Target, a DUF3791 domain-containing protein from Erysipelothrix (possibly a single domain of it): MEWYMSVGSFPDREDLVATIFYQSKTIVEVSQENGFFEVCFYENDNKSYPLDEVLEMLDKAKKKLYRLRLDDK

Starting binder, a 120-residue nanobody: QVQLQESGGGLVQPGGSLRLSCAASGSSSGDYPYGWYRQAPGKQREQVATIGDDGTIYYADSVKGRFTISRDNAKNTVYLQMNSLKPEDTAVYYCNAMVPDDDDYYQMSWGQGTQVTVSS

Folding the sequences together gives this model.
Amino acid sequence: MEWYMSVGSFPDREDLVATIFYQSKTIVEVSQENGFFEVCFYENDNKSYPLDEVLEMLDKAKKKLYRLRLDDK
Amino acid sequence: QVQLQESGGGLVQPGGSLRLSCAASGSSSGDYPYGWYRQAPGKQREQVATIGDDGTIYYADSVKGRFTISRDNAKNTVYLQMNSLKPEDTAVYYCNAMVPDDDDYYQMSWGQGTQVTVSS
């Protein structure tokens, strides 16, 4: 399992964060607690990843966070 | 829902060792990804080590060669063996588990943390 995503509240955060992993390393965190979608990138030691795989994971994260916020209302 | 309990933290001298444990309990079972994270006061949270459901392991560069993550699936427990401890390792250590959900993603569960203090 190369890519996977988790969603949850971190101990230091007040809203849900979607975390995207590649081979168990955190690559990005996606959140919307500021009223719009944001992405936080982590250092990757100049590694690169296939563009379409990254786009797919980011889209998945955004859609999941959006759906969870709607259900929370 | 899985619940996580960390143990094994404490005060230790530089160069010492500690073994953290994270016991999972609840209705969940299986080979979930687990992680150890740490946060020192006023600092950003850092991913220390993560073990995936396929056995893939990540370590932060700051701990490679000193820390070892492992798990005992029979006990639903994950461990972090910390050797050659340094003052910079002082932090609250949290474990997490990533439990599968319906939409091909994981839901994160967190423990409450255990304090590790490395001081001479």

The site centred on the target's strand from Tyr4 to Gly8, bordered by Phe10, Phe21, the Ser24–Thr26 stretch and a helix carrying Lys64. The binder's CDR3 paired with that strand through backbone hydrogen bonds, CDR2 lay near target Ser24, and framework Arg45 formed salt bridges with target Asp12 and Glu29.

All structures and effects described here came from computation, not from experiment. Residues are numbered sequentially along each chain, not by an antibody scheme. Each step edited the parent, the best binder up to that point.

## Step 1: Q107E, M108Q

Together, Q107E and M108Q were predicted to weaken binding. In CDR3, Met108 had rested against target Ser6, Phe10 and Phe21. Glutamine kept the backbone pairing with target Val7 and hydrogen-bonded to Ser6, but left both rings, probably a poor trade. Position 107 only grazed Val7 either way. The parent stayed.

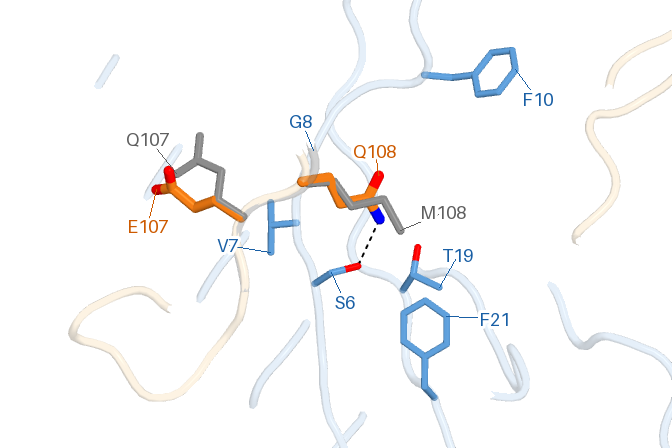
M108Q and Q107E near target Ser6, Val7, Phe10 and Phe21, with old side chains gray, new ones orange and target residues blue. Each close-up shows one of several predicted models, with close polar atoms joined by dashes; the description keeps to bonds found in a majority of the models.

## Step 2: D53I, Y58E, M98F, Y106R

The combination of D53I, Y58E, M98F and Y106R gave a large predicted loss. No reliable pose emerged, so the cause could not be traced. Charges had replaced two contacting rings: Tyr58, beside target Ser24 and Lys25, and Tyr106, over target Tyr4 and Ser6.

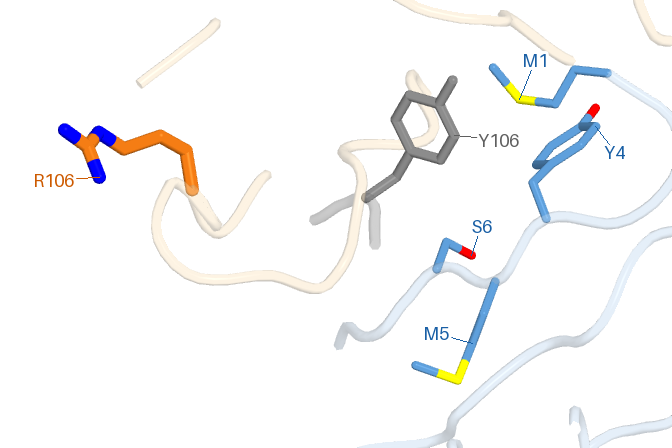
Y106R laid onto the parent's pose, near target Met1, Tyr4, Met5 and Ser6.

## Step 3: P33W

P33W, in CDR1, was predicted to leave binding about unchanged. Proline had leaned on target Tyr4, whereas the much larger tryptophan only brushed Tyr4 and Ser24. Contacts gained and lost elsewhere may have cancelled out, and proline was retained.

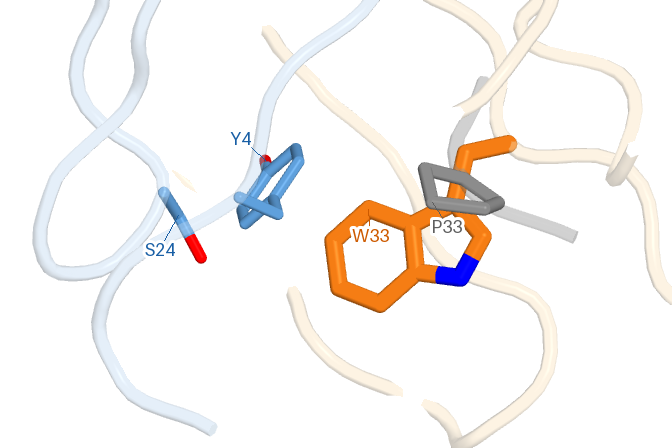
P33W beside target Tyr4 and Ser24.

## Step 4: P33D, Y106L

Pairing P33D with Y106L was predicted to diminish binding sharply, and the complex could not be modelled with confidence. Both original residues had touched target Tyr4, so adding a charge and removing a ring there may have undermined the same patch. Neither edit was kept.

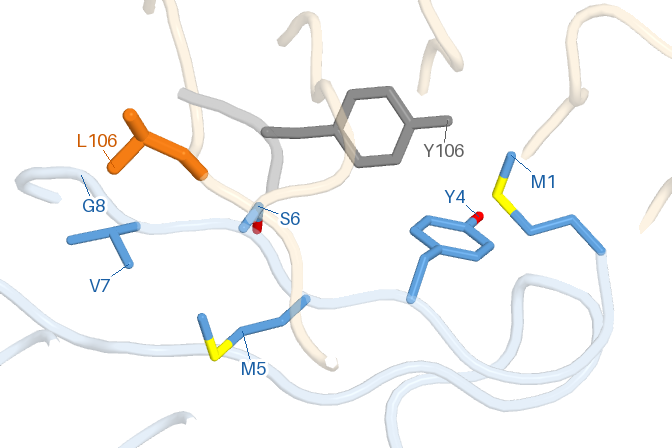
Y106L laid onto the parent's pose, near target Met1 and Tyr4 through Gly8.

## Step 5: D103Q

D103Q was predicted to be harmless, though no improvement. Asp103 in CDR3 had formed a salt bridge with target Lys64, while neutral glutamine found no lasting partner. The bridge apparently contributed little, as is common for exposed charge pairs. The parent stood.

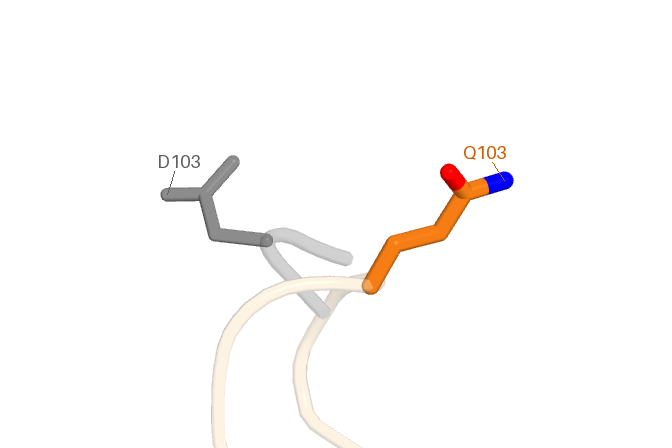
D103Q, with the old binder laid onto the new pose and no target residue close enough to draw.

## Step 6: M98L

M98L was predicted to strengthen binding. In CDR3, methionine had touched target Ser6 and Phe21, while leucine lay against Tyr4 and Phe21. A branched hydrocarbon plausibly fitted these two rings better, outweighing a few contacts lost elsewhere, including the bridge from Asp103 to target Lys64. This design became the parent.

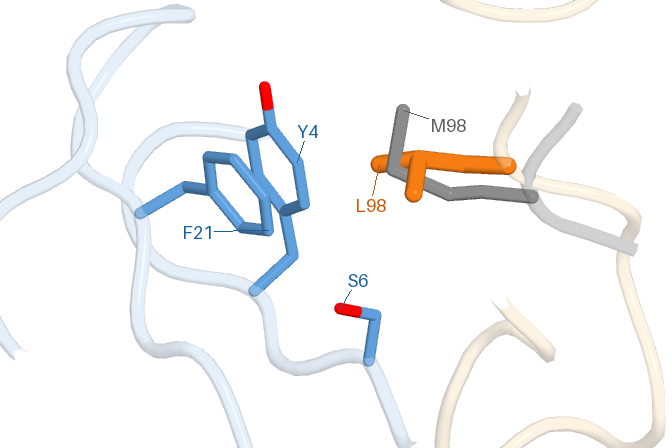
M98L among target Tyr4, Ser6 and Phe21.

## Step 7: I51V, Y58V, Y105R, Y106K

A large predicted loss followed I51V, Y58V, Y105R and Y106K. Without a trustworthy pose, any explanation was tentative. Tyr105 had covered target Met5, Val7 and Lys64, and Tyr106 had covered Tyr4 and Ser6. Two positive charges probably suited this partly hydrophobic, lysine-flanked surface poorly. The set was dropped.

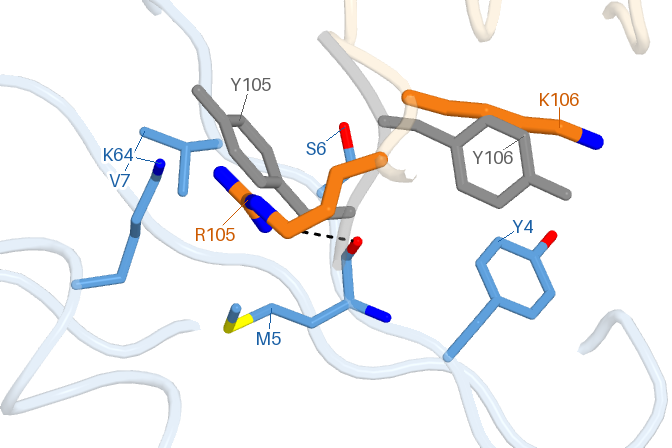
Y106K and Y105R near target Tyr4 through Val7 and Lys64.

## Step 8: G52D, T56I, L98V, Y105G

G52D, T56I, L98V and Y105G were jointly predicted to be very harmful, and no dependable pose was found. Valine shortened the side chain that had reached target Tyr4 and Phe21, and glycine removed the ring at 105. These changes could not be separated from the two CDR2 edits near target Ser24. None was adopted.

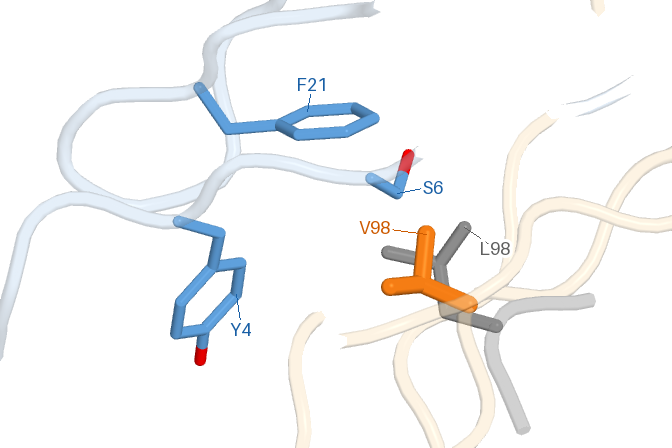
L98V near target Tyr4, Ser6 and Phe21.

## Step 9: M108Q

On its own, M108Q was predicted to weaken binding greatly. Glutamine preserved the backbone pairing with target Val7, hydrogen-bonded to Ser6 and touched Gly8, but gave up methionine's contacts with Phe10, Thr19 and Phe21. A polar amide evidently could not replace a thioether against this largely hydrophobic patch. Met108 remained.

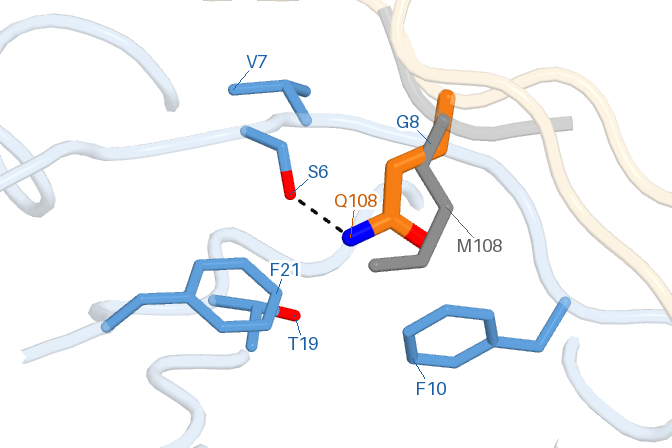
M108Q beside target Ser6 through Gly8, Phe10, Thr19 and Phe21.

## Step 10: I51V

I51V made no real difference to predicted binding. Neither side chain at this CDR2 position made steady contact with the target. The salt bridge from Asp103 to target Lys64 reappeared without evident benefit, and the parent was unchanged.

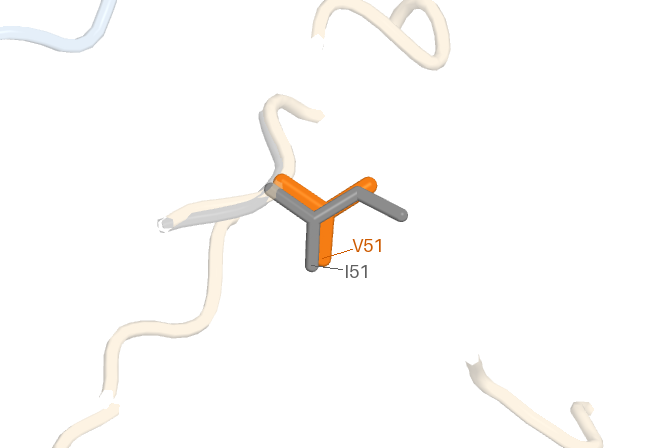
I51V, with no target residue close enough to draw.

## Step 11: G52N, Y105W

G52N with Y105W was predicted to boost binding. Asn52 hydrogen-bonded to target Ser24, which glycine had only skimmed. Trp105 kept tyrosine's contacts with target Met5, Val7 and Lys64 and added Ser6, Ala18, Lys60 and Ala61, its larger ring apparently filling the space between strand and helix. Binder Arg45 and Gln107 also gained hydrogen bonds, to target Tyr42 and the Val7 backbone respectively. Either edit could have driven the gain, and both were carried forward.

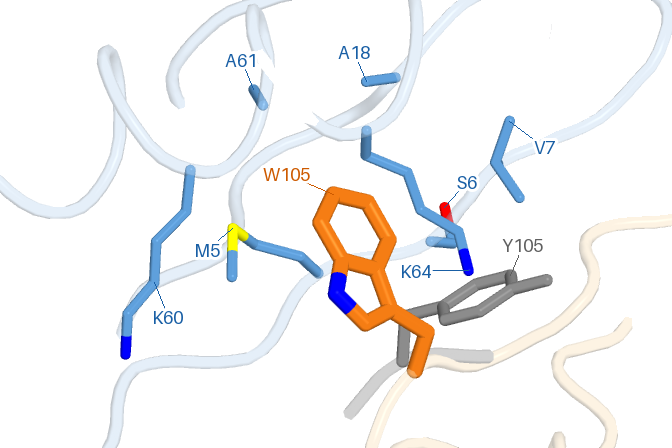
Y105W among target Met5 through Val7, Ala18, Lys60, Ala61 and Lys64.

## Step 12: T50N, Y58H, L98T, W105N

T50N, Y58H, L98T and W105N were predicted to diminish binding severely. Asn50 gained hydrogen bonds to target Tyr4 and Ser24, His58 touched Ser24 and Lys25, and Thr98 hydrogen-bonded to Ser6. However, Thr98 no longer reached target Phe21, Asn105 touched only Lys64, and binder Arg45 lost its bridge to target Glu29. The new polar contacts seemingly could not repay the lost packing, and the parent was kept.

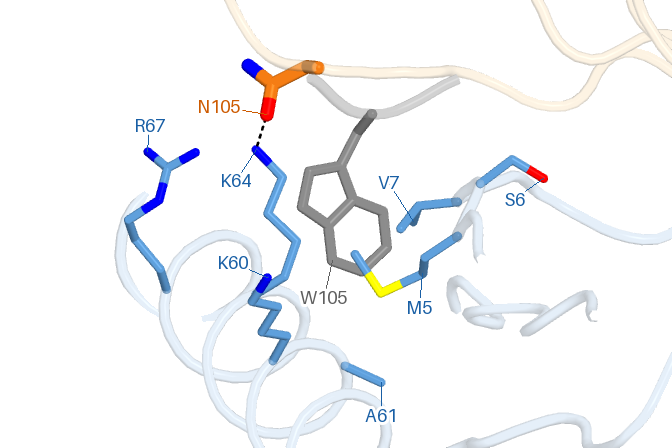
W105N near target Met5 through Val7, Lys60, Ala61, Lys64 and Arg67.

## Step 13: T50W, N52R, D103M, Y106T

The result of T50W, N52R, D103M and Y106T was a large predicted loss. Trp50 reached target Phe21, and Arg52 exchanged the bond to Ser24 for a salt bridge with Glu2 and contacts with Tyr4. Met103 lost the bridge to target Lys64. Thr106 kept the backbone pairing but no longer covered target Tyr4 and Ser6, a plausible but unisolated cause. The edits were discarded.

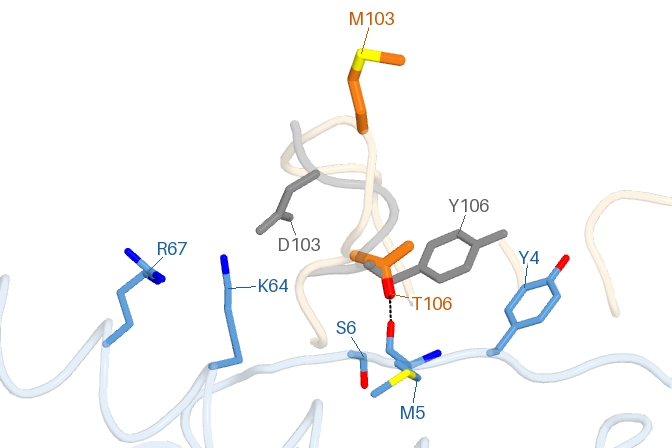
Y106T and D103M near target Tyr4 through Ser6, Lys64 and Arg67.

## Step 14: D103K, W105N, Y106W, Q107M

D103K, W105N, Y106W and Q107M were predicted to be strongly harmful. Trp106 reproduced tyrosine's contacts, but Asn105 touched only target Met5, and Met107 lacked the hydrogen bond to the Val7 backbone. Binder Asp101 took over the bridge to target Lys64 that position 103 had lost. As in step 12, shrinking Trp105 was a likely culprit. The parent stayed.

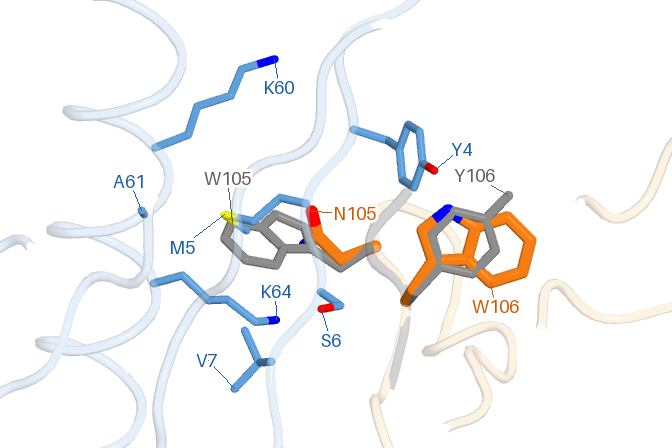
W105N and Y106W near target Tyr4 through Val7, Lys60, Ala61 and Lys64.

## Step 15: Y58F, D103N, W105F, Q107G

Y58F, D103N, W105F and Q107G amounted to a predicted loss. Phe58 still met target Lys25, and Phe105 kept tryptophan's contacts except Ala18. Asn103 lost the bridge to target Lys64, Gly107 lost the bond to Val7, and Met108 slipped off target Thr19. These small deficits may have added up, and nothing was kept.

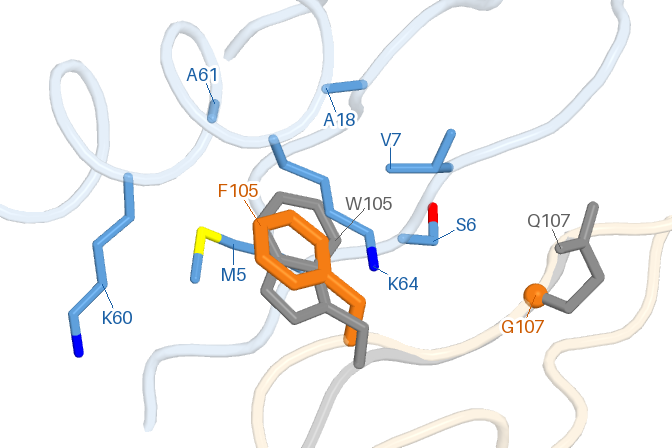
W105F and Q107G near target Met5 through Val7, Ala18, Lys60, Ala61 and Lys64.

## Step 16: Y58L, Y106F

Y58L and Y106F were predicted to be neutral as a pair. Leu58 touched target Ser24 as well as Lys25. Phe106 retained the contacts with target Tyr4 and Ser6 and the backbone pairing, suggesting that tyrosine's hydroxyl was dispensable. The parent was not replaced.

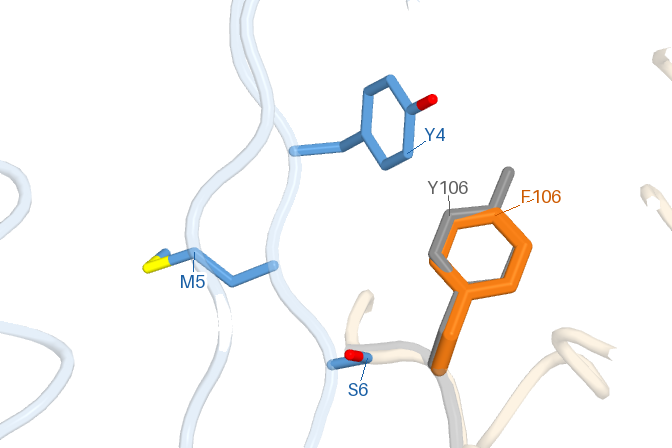
Y106F beside target Tyr4, Met5 and Ser6.

## Step 17: T50Q, D103N, Y106Q, Q107H

T50Q, D103N, Y106Q and Q107H were predicted to weaken binding. Gln50 settled against target Ser24, but Asn103 lost the bridge to Lys64 and His107 the bond to Val7. Gln106 stayed paired with the strand, yet both it and Leu98 lost touch with target Tyr4. Uncovering that ring probably contributed, and the set was dropped.

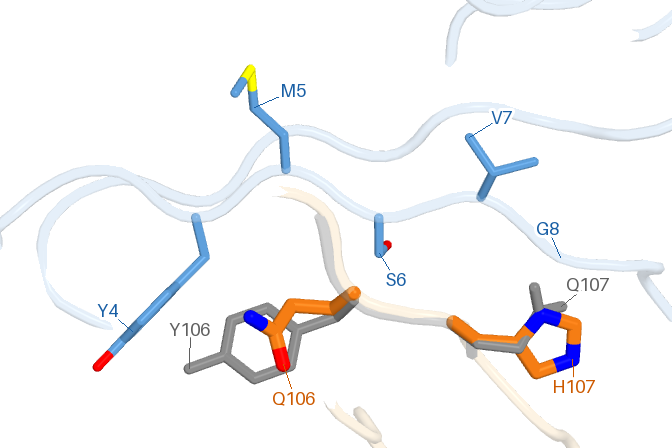
Y106Q and Q107H along target Tyr4 through Gly8.

## Step 18: N52G, W105Y, Q107E, M108Q

N52G, W105Y, Q107E and M108Q produced a steep predicted loss. The first two undid step 11, giving up the bond to target Ser24 and tryptophan's wider reach, and Glu107 lost the bond to Val7. Gln108 hydrogen-bonded to target Ser6 and Thr19 but again left Phe10 and Phe21, consistent with step 9. The parent stood.

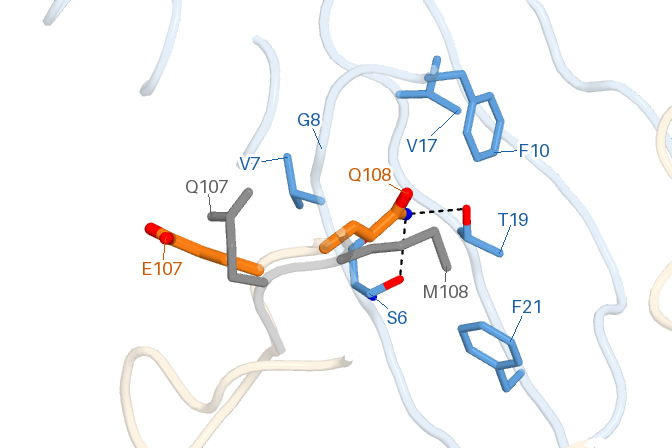
M108Q and Q107E near target Ser6 through Gly8, Phe10, Val17, Thr19 and Phe21.

## Step 19: T56S, Y58L, D101M, Y106F

T56S, Y58L, D101M and Y106F were predicted to be helpful together. Leu58 and Phe106 made the same contacts as in step 16, where they had been neutral, and position 56 stayed clear of the target. In CDR3, Met101 lay against target Val7, whereas aspartate had had no steady partner. That hydrophobic contact was the likeliest source of the gain, although D101M was never tried alone. All four edits were kept.

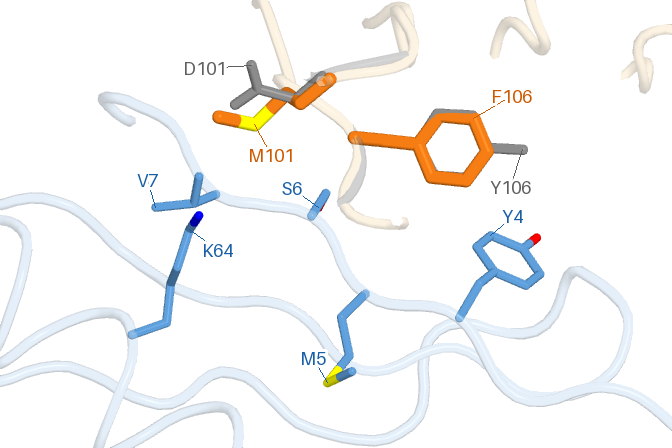
Y106F and D101M near target Tyr4 through Val7 and Lys64.

## The best design

Step 19 gave the best binder overall: QVQLQESGGGLVQPGGSLRLSCAASGSSSGDYPYGWYRQAPGKQREQVATINDDGSILYADSVKGRFTISRDNAKNTVYLQMNSLKPEDTAVYYCNALVPMDDDWFQMSWGQGTQVTVSS

It carried G52N, T56S, Y58L, M98L, D101M, Y105W and Y106F. Its interface was modelled with confidence, and it was predicted to bind far better than the starting nanobody.

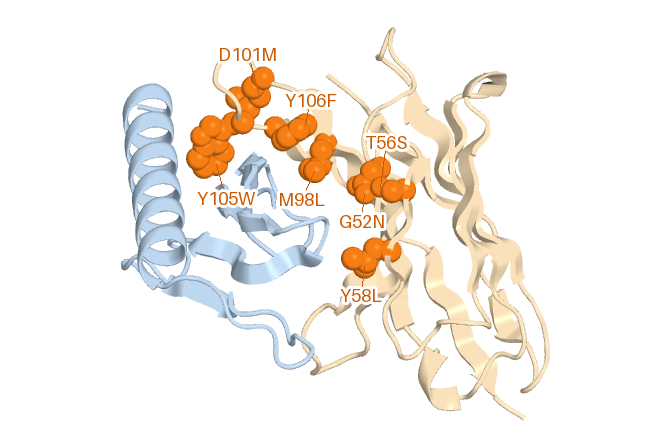
The whole final complex, with the target pale blue, the binder pale orange and side chains that differ from the start as orange spheres.

## What the target wants

The predictions favored a CDR3 paired with the target's backbone at Met5 and Val7 and surrounded by hydrophobic side chains. The clearest evidence, from single edits, was for Met108 against target Phe10 and Phe21, and Leu98 against target Tyr4 and Phe21. Combined edits pointed to tryptophan at 105, between the target's strand and helix, and tyrosine or phenylalanine at 106, over target Tyr4. They also tentatively supported Met101 against target Val7.

The favored polar contacts were Asn52 to target Ser24 and Gln107 to the target's Val7 backbone, though neither was isolated. Framework Tyr37, Arg45, Gln47 and Trp110 also lined the final interface but were never varied. Positions 33, 51, 58 and 103 tolerated the particular replacements P33W, I51V, Y58L and D103Q.

The predictions argued against small, polar or charged replacements at 98, 105, 106 and 108. Extra hydrogen bonds or salt bridges did not rescue designs that gave up the packing at those positions.